# Nanobody (VHH) designs against exopolysaccharide biosynthesis O-acetyltransferase

The target is the exopolysaccharide biosynthesis O-acetyltransferase from Bacteroidota, possibly one domain of it.

Target sequence: MRKLLWNFLSKIYPLFLRKRYRMNIGKNVIISYKARLDKSINPSGIYIGDNTWILANSLILAHDHLRSLKLDTHIGSNCLIGVDSIIMPGITIGNHVVVGAGAIVTKNIKSNCIVAGNPAKVIKEGVKLNDKGQLINEII

Starting nanobody sequence: EVQLVESGGGLVQAGGSLRLFCAASGFTIRGDPMAWLRQAPGKRREWVALIDPDGDAVYADSVKDRFTISRDNAKNTVSLQMNSLKPEDTAIYFCARPSEDGSDLWGQGTQVTVSS

A model of the two together, with the target as the first chain:
């Protein structure tokens, strides 16, 4: 019963985003209804891999208004995009990446790492996540 | 003091329309998703409609194209316009604010009865 409503609705939201906005969203993706994705300029340029969790108030950009560019943004599989983080337009994030809370991602991020800060920097490597956005204690 | 209070329920004939309102007090709905759910006698509570902070609405297949969820952040209200009502829409309707930590906020519910 606890978290049933939020969890259920957060599983429906990716289906809606895929259908309404043609976002490229994989299987088993959780997207917070408080997350902000580019719904107006380049929604079809957002790519999110399987088992990735997009947490509340994160901002996933796919256009650069200053230079009038549409820049596709790719987030891999088994990632956790932390609360209040920002993924700048045109960024490619690999698989098994944790973007720490409040992180500002300005450069591409290789697979299997944790990044934090503004600008985000790798603070740990060799990580892996399960399909629930949780770190697995084992190193690759 | 944090509350959701539903209103607008009642008895209506099949094919009719009804508008439900949900007033929030003790918090502002701005920035939160809001939902309507319903529970018919002897059945589990089911979701009806969700509206995200940007005003995008998602509907259960059973009510799509007949129901419209709306939000008014200035008045701190959510509404549900129900058209082309059917007897199977008979239920107690609940307004809810989903919460990630599992402490969802619920109203007391309002009865909607659709007679044939």
């Amino acid at each position: 019963m606890r978290k049933l409503l939020w969890n259920f609705l957060s599983k429906i939201y990716p289906l809606f985003l895929r259908k309404r906005y043609r976002m490229n969203i994989g299987k088993n993706v959780i997207i917070s209804y408080k997350a902000r994705l580019d719904k107006s300029i380049n929604p079809s340029g957002i790519y999110i891999g399987d088992n990735t969790w997009i947490l509340a108030n994160s901002l996933i950009l796919a256009h650069d208004h200053l230079r009038s560019l549409k820049l596709d943004t790719h987030i891999g599989s088994n990632c956790l995009i932390g609360v209040d983080s920002i993924i700048m337009p045109g960024i490619t994030i690999g698989n098994h990446v944790v973007v720490g809370a409040g992180a500002i991602v300005t450069k591409n991020i290789k697979s299997n790492c944790i990044v934090a800060g503004n600008p985000a920097k790798v603070i740990k490597e060799g990580v892996k996540l399960n399909d629930k956005g949780q770190l697995i204690n084992e190193i690759i | 003091e944090v509350q959701l209070v539903e209103s607008g329920g009642g008895l209506v004939q099949a094919g009719g329309s009804l508008r439900l309102f949900c007033a929030a007090s003790g918090f502002t709905i701005r920035g939160d998703p809001m939902a309507w759910l319903r529970q018919a006698p002897g059945k589990r509570r089911e979701w009806v409609a969700l509206i995200d902070p940007d005003g995008d609405a998602v509907y259960a297949d059973s009510v799509k194209d007949r129901f419209t969820i709306s939000r008014d952040n200035a008045k701190n209200t959510v509404s549900l316009q129900m058209n082309s009502l059917k007897p199977e829409d008979t239920a107690i309707y609940f307004c809810a604010r989903p919460s990630e930590d599992g402490s969802d906020l619920w109203g007391q519910g309002t009865q909607v009865t659709v007679s044939s």

All structures here are modelled, and whether a substitution strengthens, weakens or preserves binding is decided by computation, not by experiment. Residues are numbered sequentially along each chain, not by an antibody scheme.

## CDR2 over the target's helices

V58I changes one CDR2 residue of the starting design, and the mutant is predicted to bind more tightly. Val58 of the binder packs on the target's Phe16. Ile58 keeps that contact and also reaches Ile12. The likely reason is size: a slightly longer hydrophobic side chain covers more of a greasy helical surface. V58I becomes part of the working design.

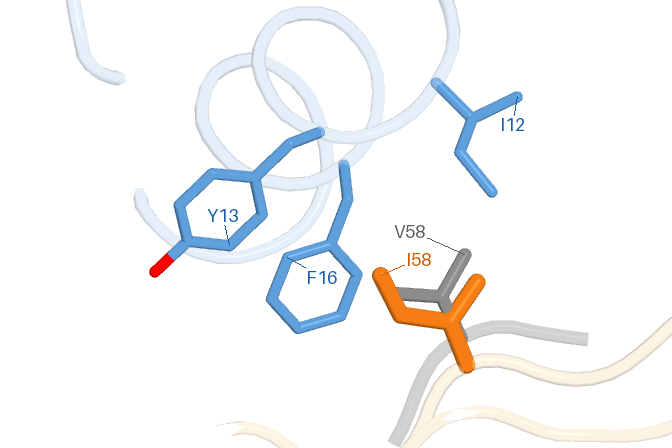
V58I in CDR2, with the old side chain in gray, the new one in orange and the target's Ile12, Tyr13 and Phe16 in blue. In every panel, a dashed line is a polar contact in that particular model; some don't hold up in repeat predictions, and the text doesn't count them.

The next mutant, D52M/P98G/S103D, combines one CDR2 substitution with two in CDR3. It scores above the working design, so all three are carried forward. Asp52 gives up a hydrogen bond to the target's Tyr13 and a salt bridge with Lys39, while Met52 packs on Phe8, Tyr13 and Tyr33. Pro98 packs on Leu5 and Leu9, but Gly98 makes only slight contact with Tyr33. Residue 103 goes from no steady contact to a marginal one with Arg2. The binder also shifts, and its Asp101 gains a salt bridge with Lys34. Met52 probably suits the surrounding aromatic residues, but the gain cannot be assigned to any one substitution.

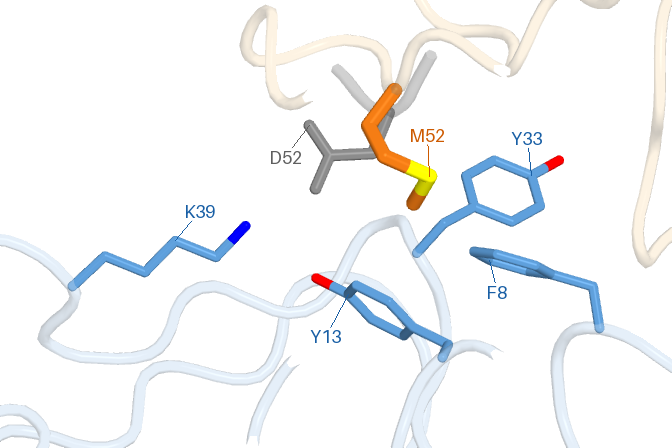
D52M in CDR2, with the target's Phe8, Tyr13, Tyr33 and Lys39.

L50E/I58D/D104S puts acids at two CDR2 positions and a serine in CDR3. The modelled interaction gets much weaker, and the working design is unchanged. Before the substitutions, Leu50 packs on the target's Phe8, Ile58 on Ile12 and Phe16, and Asp104 on Leu4. The mutant has no reliable predicted placement, so its new contacts cannot be read. Charged side chains among hydrophobic residues are a plausible cause, though the share of each substitution stays unknown.

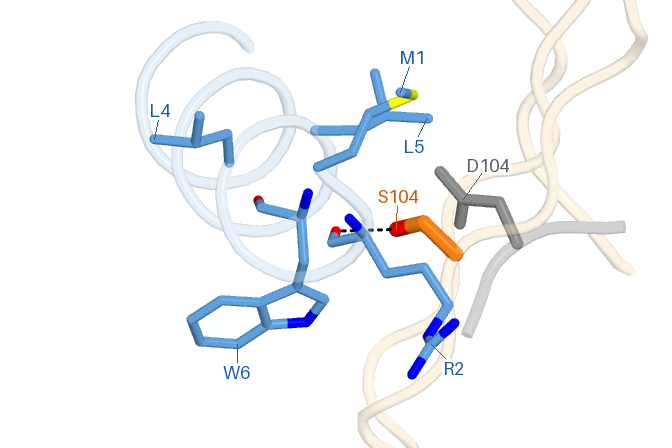
D104S in the L50E/I58D/D104S mutant, with the target's Met1, Arg2, Leu4, Leu5 and Trp6.

## CDR1 and CDR3 around Tyr33 and Lys34

D101Q replaces an acid in CDR3 with a neutral amide of similar character but greater length. The mutant is expected to be a weaker binder than the working design, which keeps Asp101. That aspartate forms a salt bridge with the target's Lys34; Gln101 has only a faint contact with Lys3. Losing the charge pair is the simplest explanation.

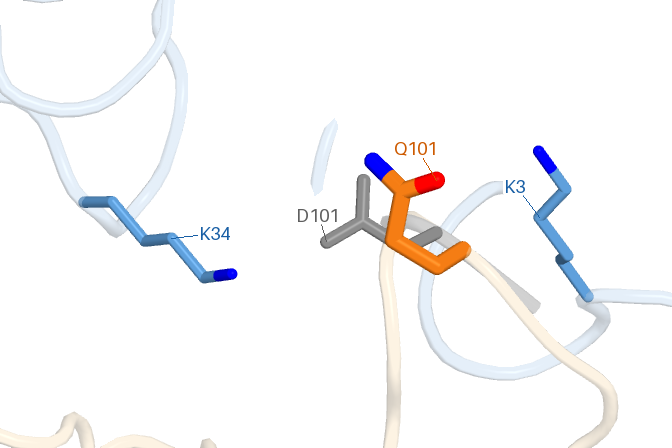
D101Q in CDR3, with the target's Lys3 and Lys34.

P33F places an aromatic ring in CDR1. The substitution is predicted to be highly advantageous, and it enters the working design. Pro33 packs only on the target's Tyr33, whereas Phe33 keeps that contact and adds Leu5, Trp6 and Leu9. The binder's Leu37 and Trp106 also come to pack on Leu5, while Met52 loses Tyr33 and Asp104 loses Leu4. A large, flat hydrophobic side chain probably suits this mixed aromatic and aliphatic patch.

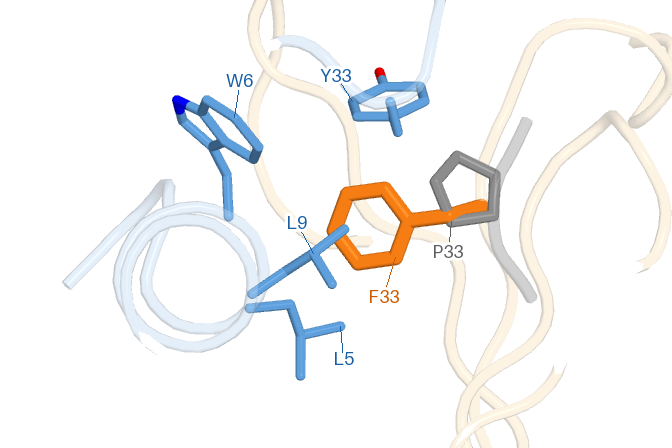
P33F in CDR1, with the target's Leu5, Trp6, Leu9 and Tyr33.

D101Q is now tried again, this time beside Phe33. Here it is predicted to be tolerated, with binding about the same as the working design's, and it is not adopted. The contact change is the one seen before: the salt bridge with the target's Lys34 goes, and Gln101 only grazes Lys3. The contacts do not explain why the loss matters less in this background, though the larger hydrophobic contact at Phe33 may make the design less dependent on it.

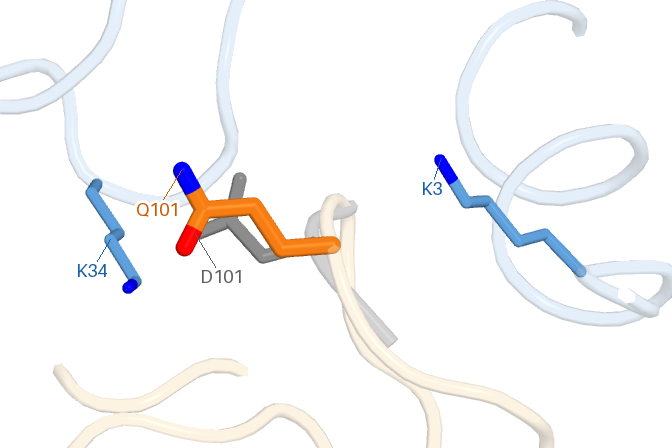
D101Q in the Phe33 background, with the target's Lys3 and Lys34.

## Positions 33 and 58 on the hydrophobic patch

F33P/I58V/G102E touches CDR1, CDR2 and CDR3 at once. It scores far below the working design and is dropped. Pro33 retains the target's Leu9 and Tyr33 but loses Leu5 and Trp6. Val58 keeps Phe16 and loses Ile12. Glu102 has a slight contact with Lys3, where Gly102 has slight ones with Arg2 and Lys3. Since P33F alone brings a large predicted gain, undoing it probably accounts for much of the damage; the effect of G102E is not isolated.

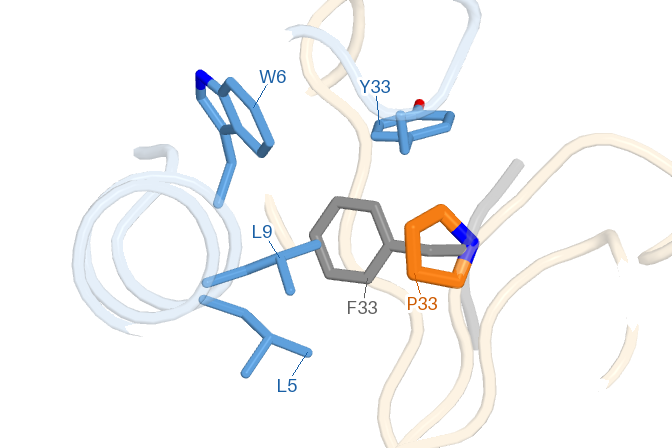
F33P in the F33P/I58V/G102E mutant, with the target's Leu5, Trp6, Leu9 and Tyr33.

I58V on its own follows, and this mutant is predicted to bind more weakly, so Ile58 stays. Val58 still packs on the target's Phe16 but no longer on Ile12. This is the reverse of V58I, and it agrees with it: the smaller side chain likely leaves part of the helical surface uncovered.

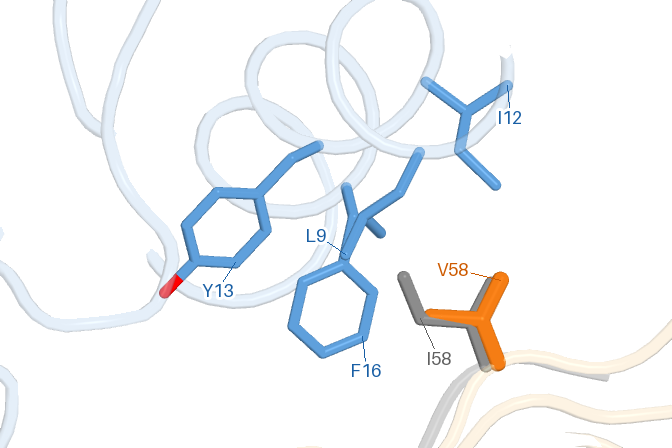
I58V in CDR2, with the target's Leu9, Ile12, Tyr13 and Phe16.

## The CDR3 tip at the target's N-terminal segment

G102D/D103N/D104A rewrites three neighbouring CDR3 residues. The combination is predicted to be severely damaging, and none of it is kept. Asp102 gains a salt bridge with the target's Arg2, but Asn103 loses its packing there. In the working design, Asp104 shares a backbone-backbone hydrogen bond with Arg2, its side chain hydrogen-bonds to the backbone of Leu4 and Leu5, and it packs on Lys3 and Leu5. Ala104 has only packing on Met1. The new charge pair evidently does not make up for what is lost, but this mutant alone cannot say which substitution costs most.

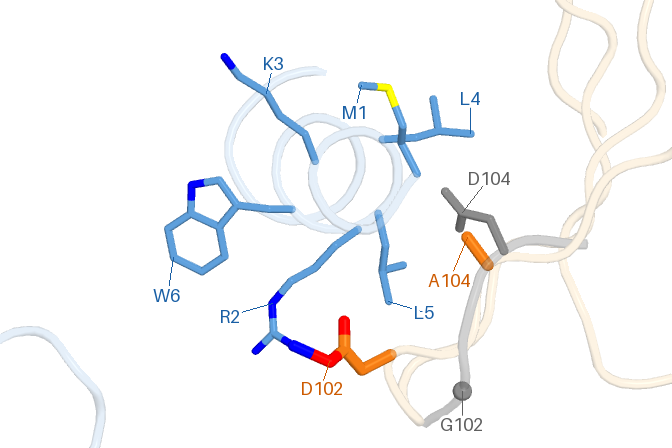
G102D and D104A in the triple CDR3 mutant, with the target's Met1, Arg2, Lys3, Leu4, Leu5 and Trp6.

D104A alone separates one of those changes. The modelled interaction again gets much weaker, and Asp104 remains in the working design. The same hydrogen bonds to the target's Arg2, Leu4 and Leu5 disappear, leaving Ala104 against Met1. The pose shifts, and Phe33 trades Trp6 and Leu9 for Phe8. Alanine cannot form side-chain hydrogen bonds, which is probably central to the loss.

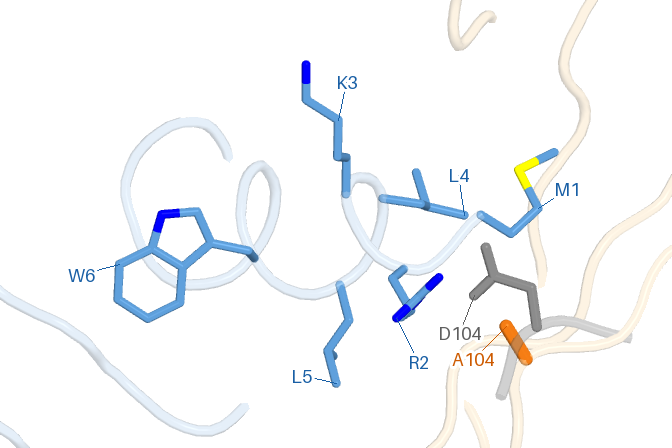
D104A in CDR3, with the target's Met1, Arg2, Lys3, Leu4, Leu5 and Trp6.

## CDR1 and CDR2 around the central contacts

G31L adds a bulky hydrophobic side chain to CDR1. Predicted binding is essentially unchanged, and Gly31 is retained. Both residues make only slight contact with the target's Tyr33 and Lys34. The position appears to sit at the margin, where extra size finds little to cover.

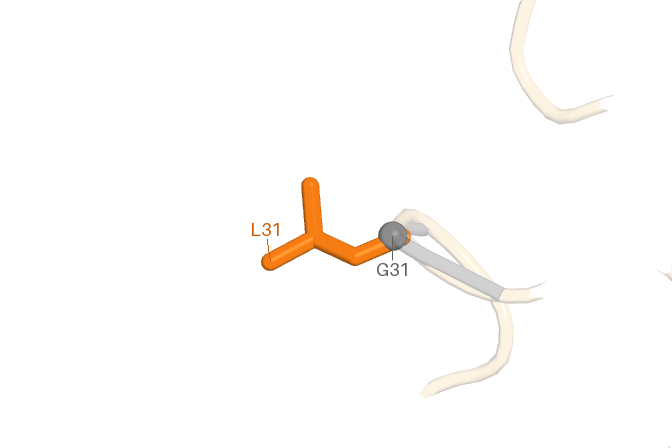
G31L in CDR1, with no target residue close enough to be drawn.

M52S shortens a CDR2 side chain and makes it polar. The mutant is expected to be a much weaker binder, so Met52 is kept. In the working design Met52 packs on the target's Leu9 and Tyr13; Ser52 has no steady contact. Elsewhere, Phe33 loses Trp6, Leu37 loses Leu5, and Asp54 loses its salt bridge with Lys39. Serine is probably too small and too polar to replace methionine here.

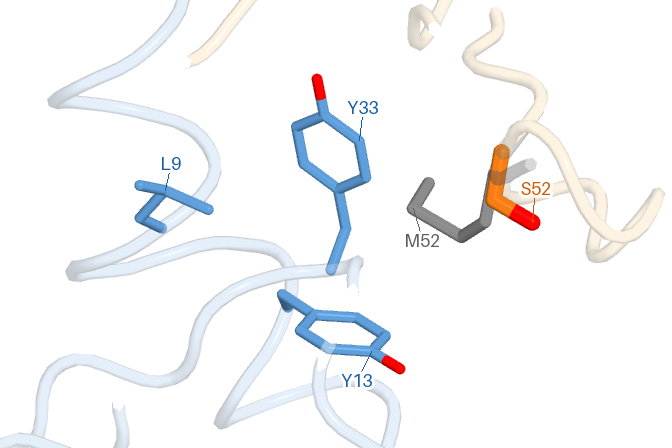
M52S in CDR2, with the target's Leu9, Tyr13 and Tyr33.

F33L/I58G/G98S alters CDR1, CDR2 and CDR3 together. It falls far below the working design and is set aside. Phe33 packs on the target's Leu5, Trp6, Leu9 and Tyr33, Ile58 on Ile12 and Phe16, and Gly98 lightly touches Leu5 and Tyr33. With no dependable placement for the mutant, its replacement contacts are unknown. Loss of hydrophobic bulk at 33 and 58 is a reasonable suspicion, but the three effects cannot be separated.

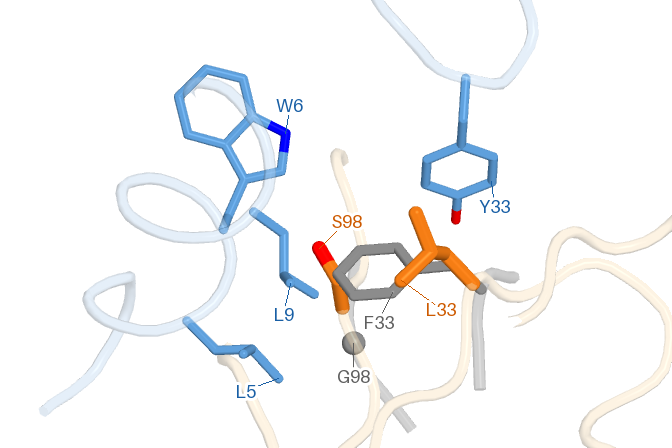
F33L and G98S in the triple mutant, with the target's Leu5, Trp6, Leu9 and Tyr33.

## Position 103, and the loops around it

D103Y exchanges a small acid in CDR3 for a large aromatic residue. It is predicted to be tolerated, neither better nor worse than the working design, which keeps Asp103. The aspartate packs on the target's Arg2; Tyr103 does too, and adds Met1. The extra contact brings no visible predicted benefit.

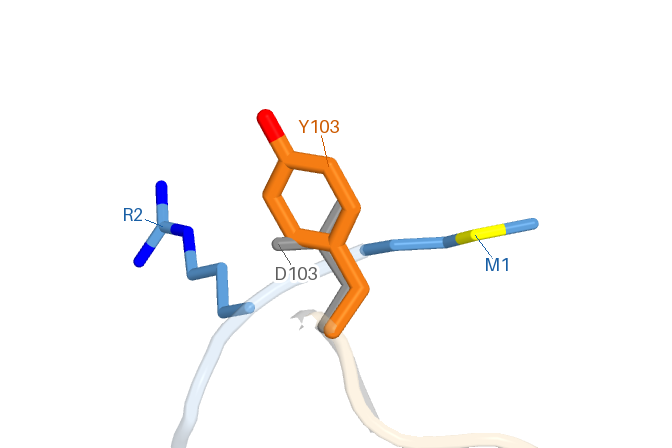
D103Y in CDR3, with the target's Met1 and Arg2.

D103S restores the residue found in the starting design. Once more predicted binding holds level, and no change is made. Ser103 packs on the target's Arg2, as Asp103 does. Neither a negative charge nor a large side chain seems to be needed here, so S103D may have added little to the earlier combined gain.

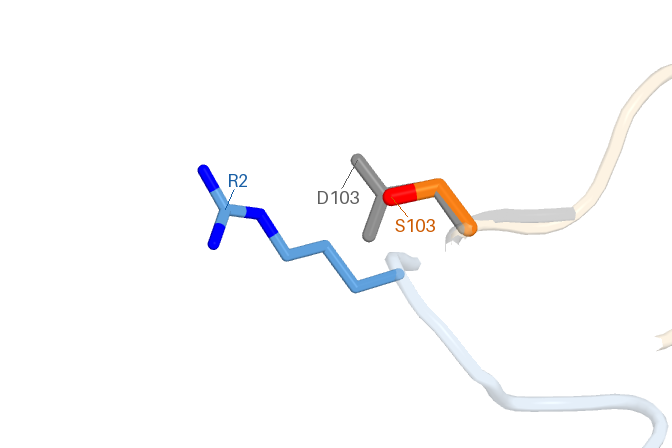
D103S in CDR3, with the target's Arg2.

G31R/F33W/G102R brings two arginines and a larger aromatic ring into CDR1 and CDR3. This mutant is predicted to bind far more weakly and is not carried forward. The pose shifts: Trp33 keeps the target's Leu9 but exchanges Leu5, Trp6 and Tyr33 for Tyr13 and Phe16. Met52 loses Leu9 and Tyr13. Arg31 has no steady contact, and the backbone of Arg102 hydrogen-bonds to Lys34. Tryptophan may be too large for the place phenylalanine fills, but the added positive charges could also contribute.

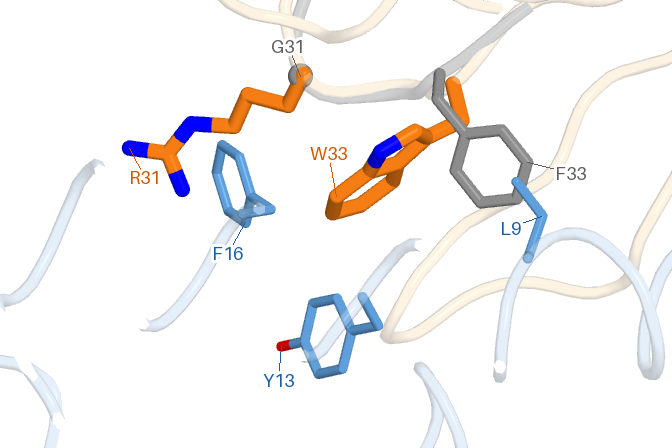
G31R and F33W, with the old binder laid onto the new pose and the target's Leu9, Tyr13 and Phe16.

D104S offers a small polar side chain in place of the CDR3 acid. The substitution is predicted to be strongly damaging, and Asp104 stays. Ser104 packs on the target's Met1 but recovers none of aspartate's hydrogen bonds to Arg2, Leu4 and Leu5. The pose shifts here as well, and Phe33 loses Trp6 and Leu9. Being polar is evidently not enough; serine is probably too short or lacks the needed charge.

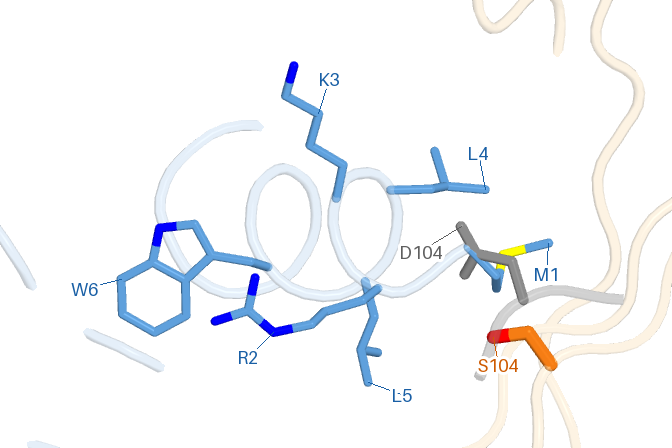
D104S in CDR3, with the target's Met1, Arg2, Lys3, Leu4, Leu5 and Trp6.

## The best design and what this target wants

The best predicted design is the one that carries V58I, D52M, P98G, S103D and P33F. It is expected to be a much stronger binder than the starting nanobody.

Final nanobody sequence: EVQLVESGGGLVQAGGSLRLFCAASGFTIRGDFMAWLRQAPGKRREWVALIMPDGDAIYADSVKDRFTISRDNAKNTVSLQMNSLKPEDTAIYFCARGSEDGDDLWGQGTQVTVSS

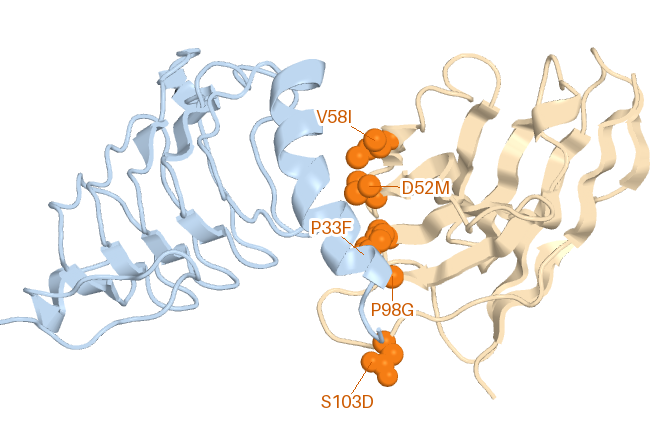
The whole final complex, with the target in pale blue, the binder in pale orange and the side chains that differ from the start as orange spheres.

The predictions favor a hydrophobic centre held by a precise polar contact at one edge. Position 33 calls for phenylalanine, spread over the target's Leu5, Trp6, Leu9 and Tyr33. Proline covers less, while leucine and tryptophan appear only in failing combinations. Position 58 prefers isoleucine to valine, against Ile12 and Phe16. Position 52 favors methionine over serine. Acids at 50 and 58 are best avoided, though they were tried only together with D104S.

Position 104 needs its aspartate, since both alanine and serine lose the hydrogen bonds to the target's N-terminal segment. An acid at 101 can pair with Lys34, but its predicted value depends on the rest of the design. Positions 31 and 103 are permissive to the single substitutions tried. At 102, glycine is the safe choice, because every replacement came with other changes. Asp54 and Asp56 form salt bridges with Lys39 in the final model; neither was varied, so keeping them is a cautious inference.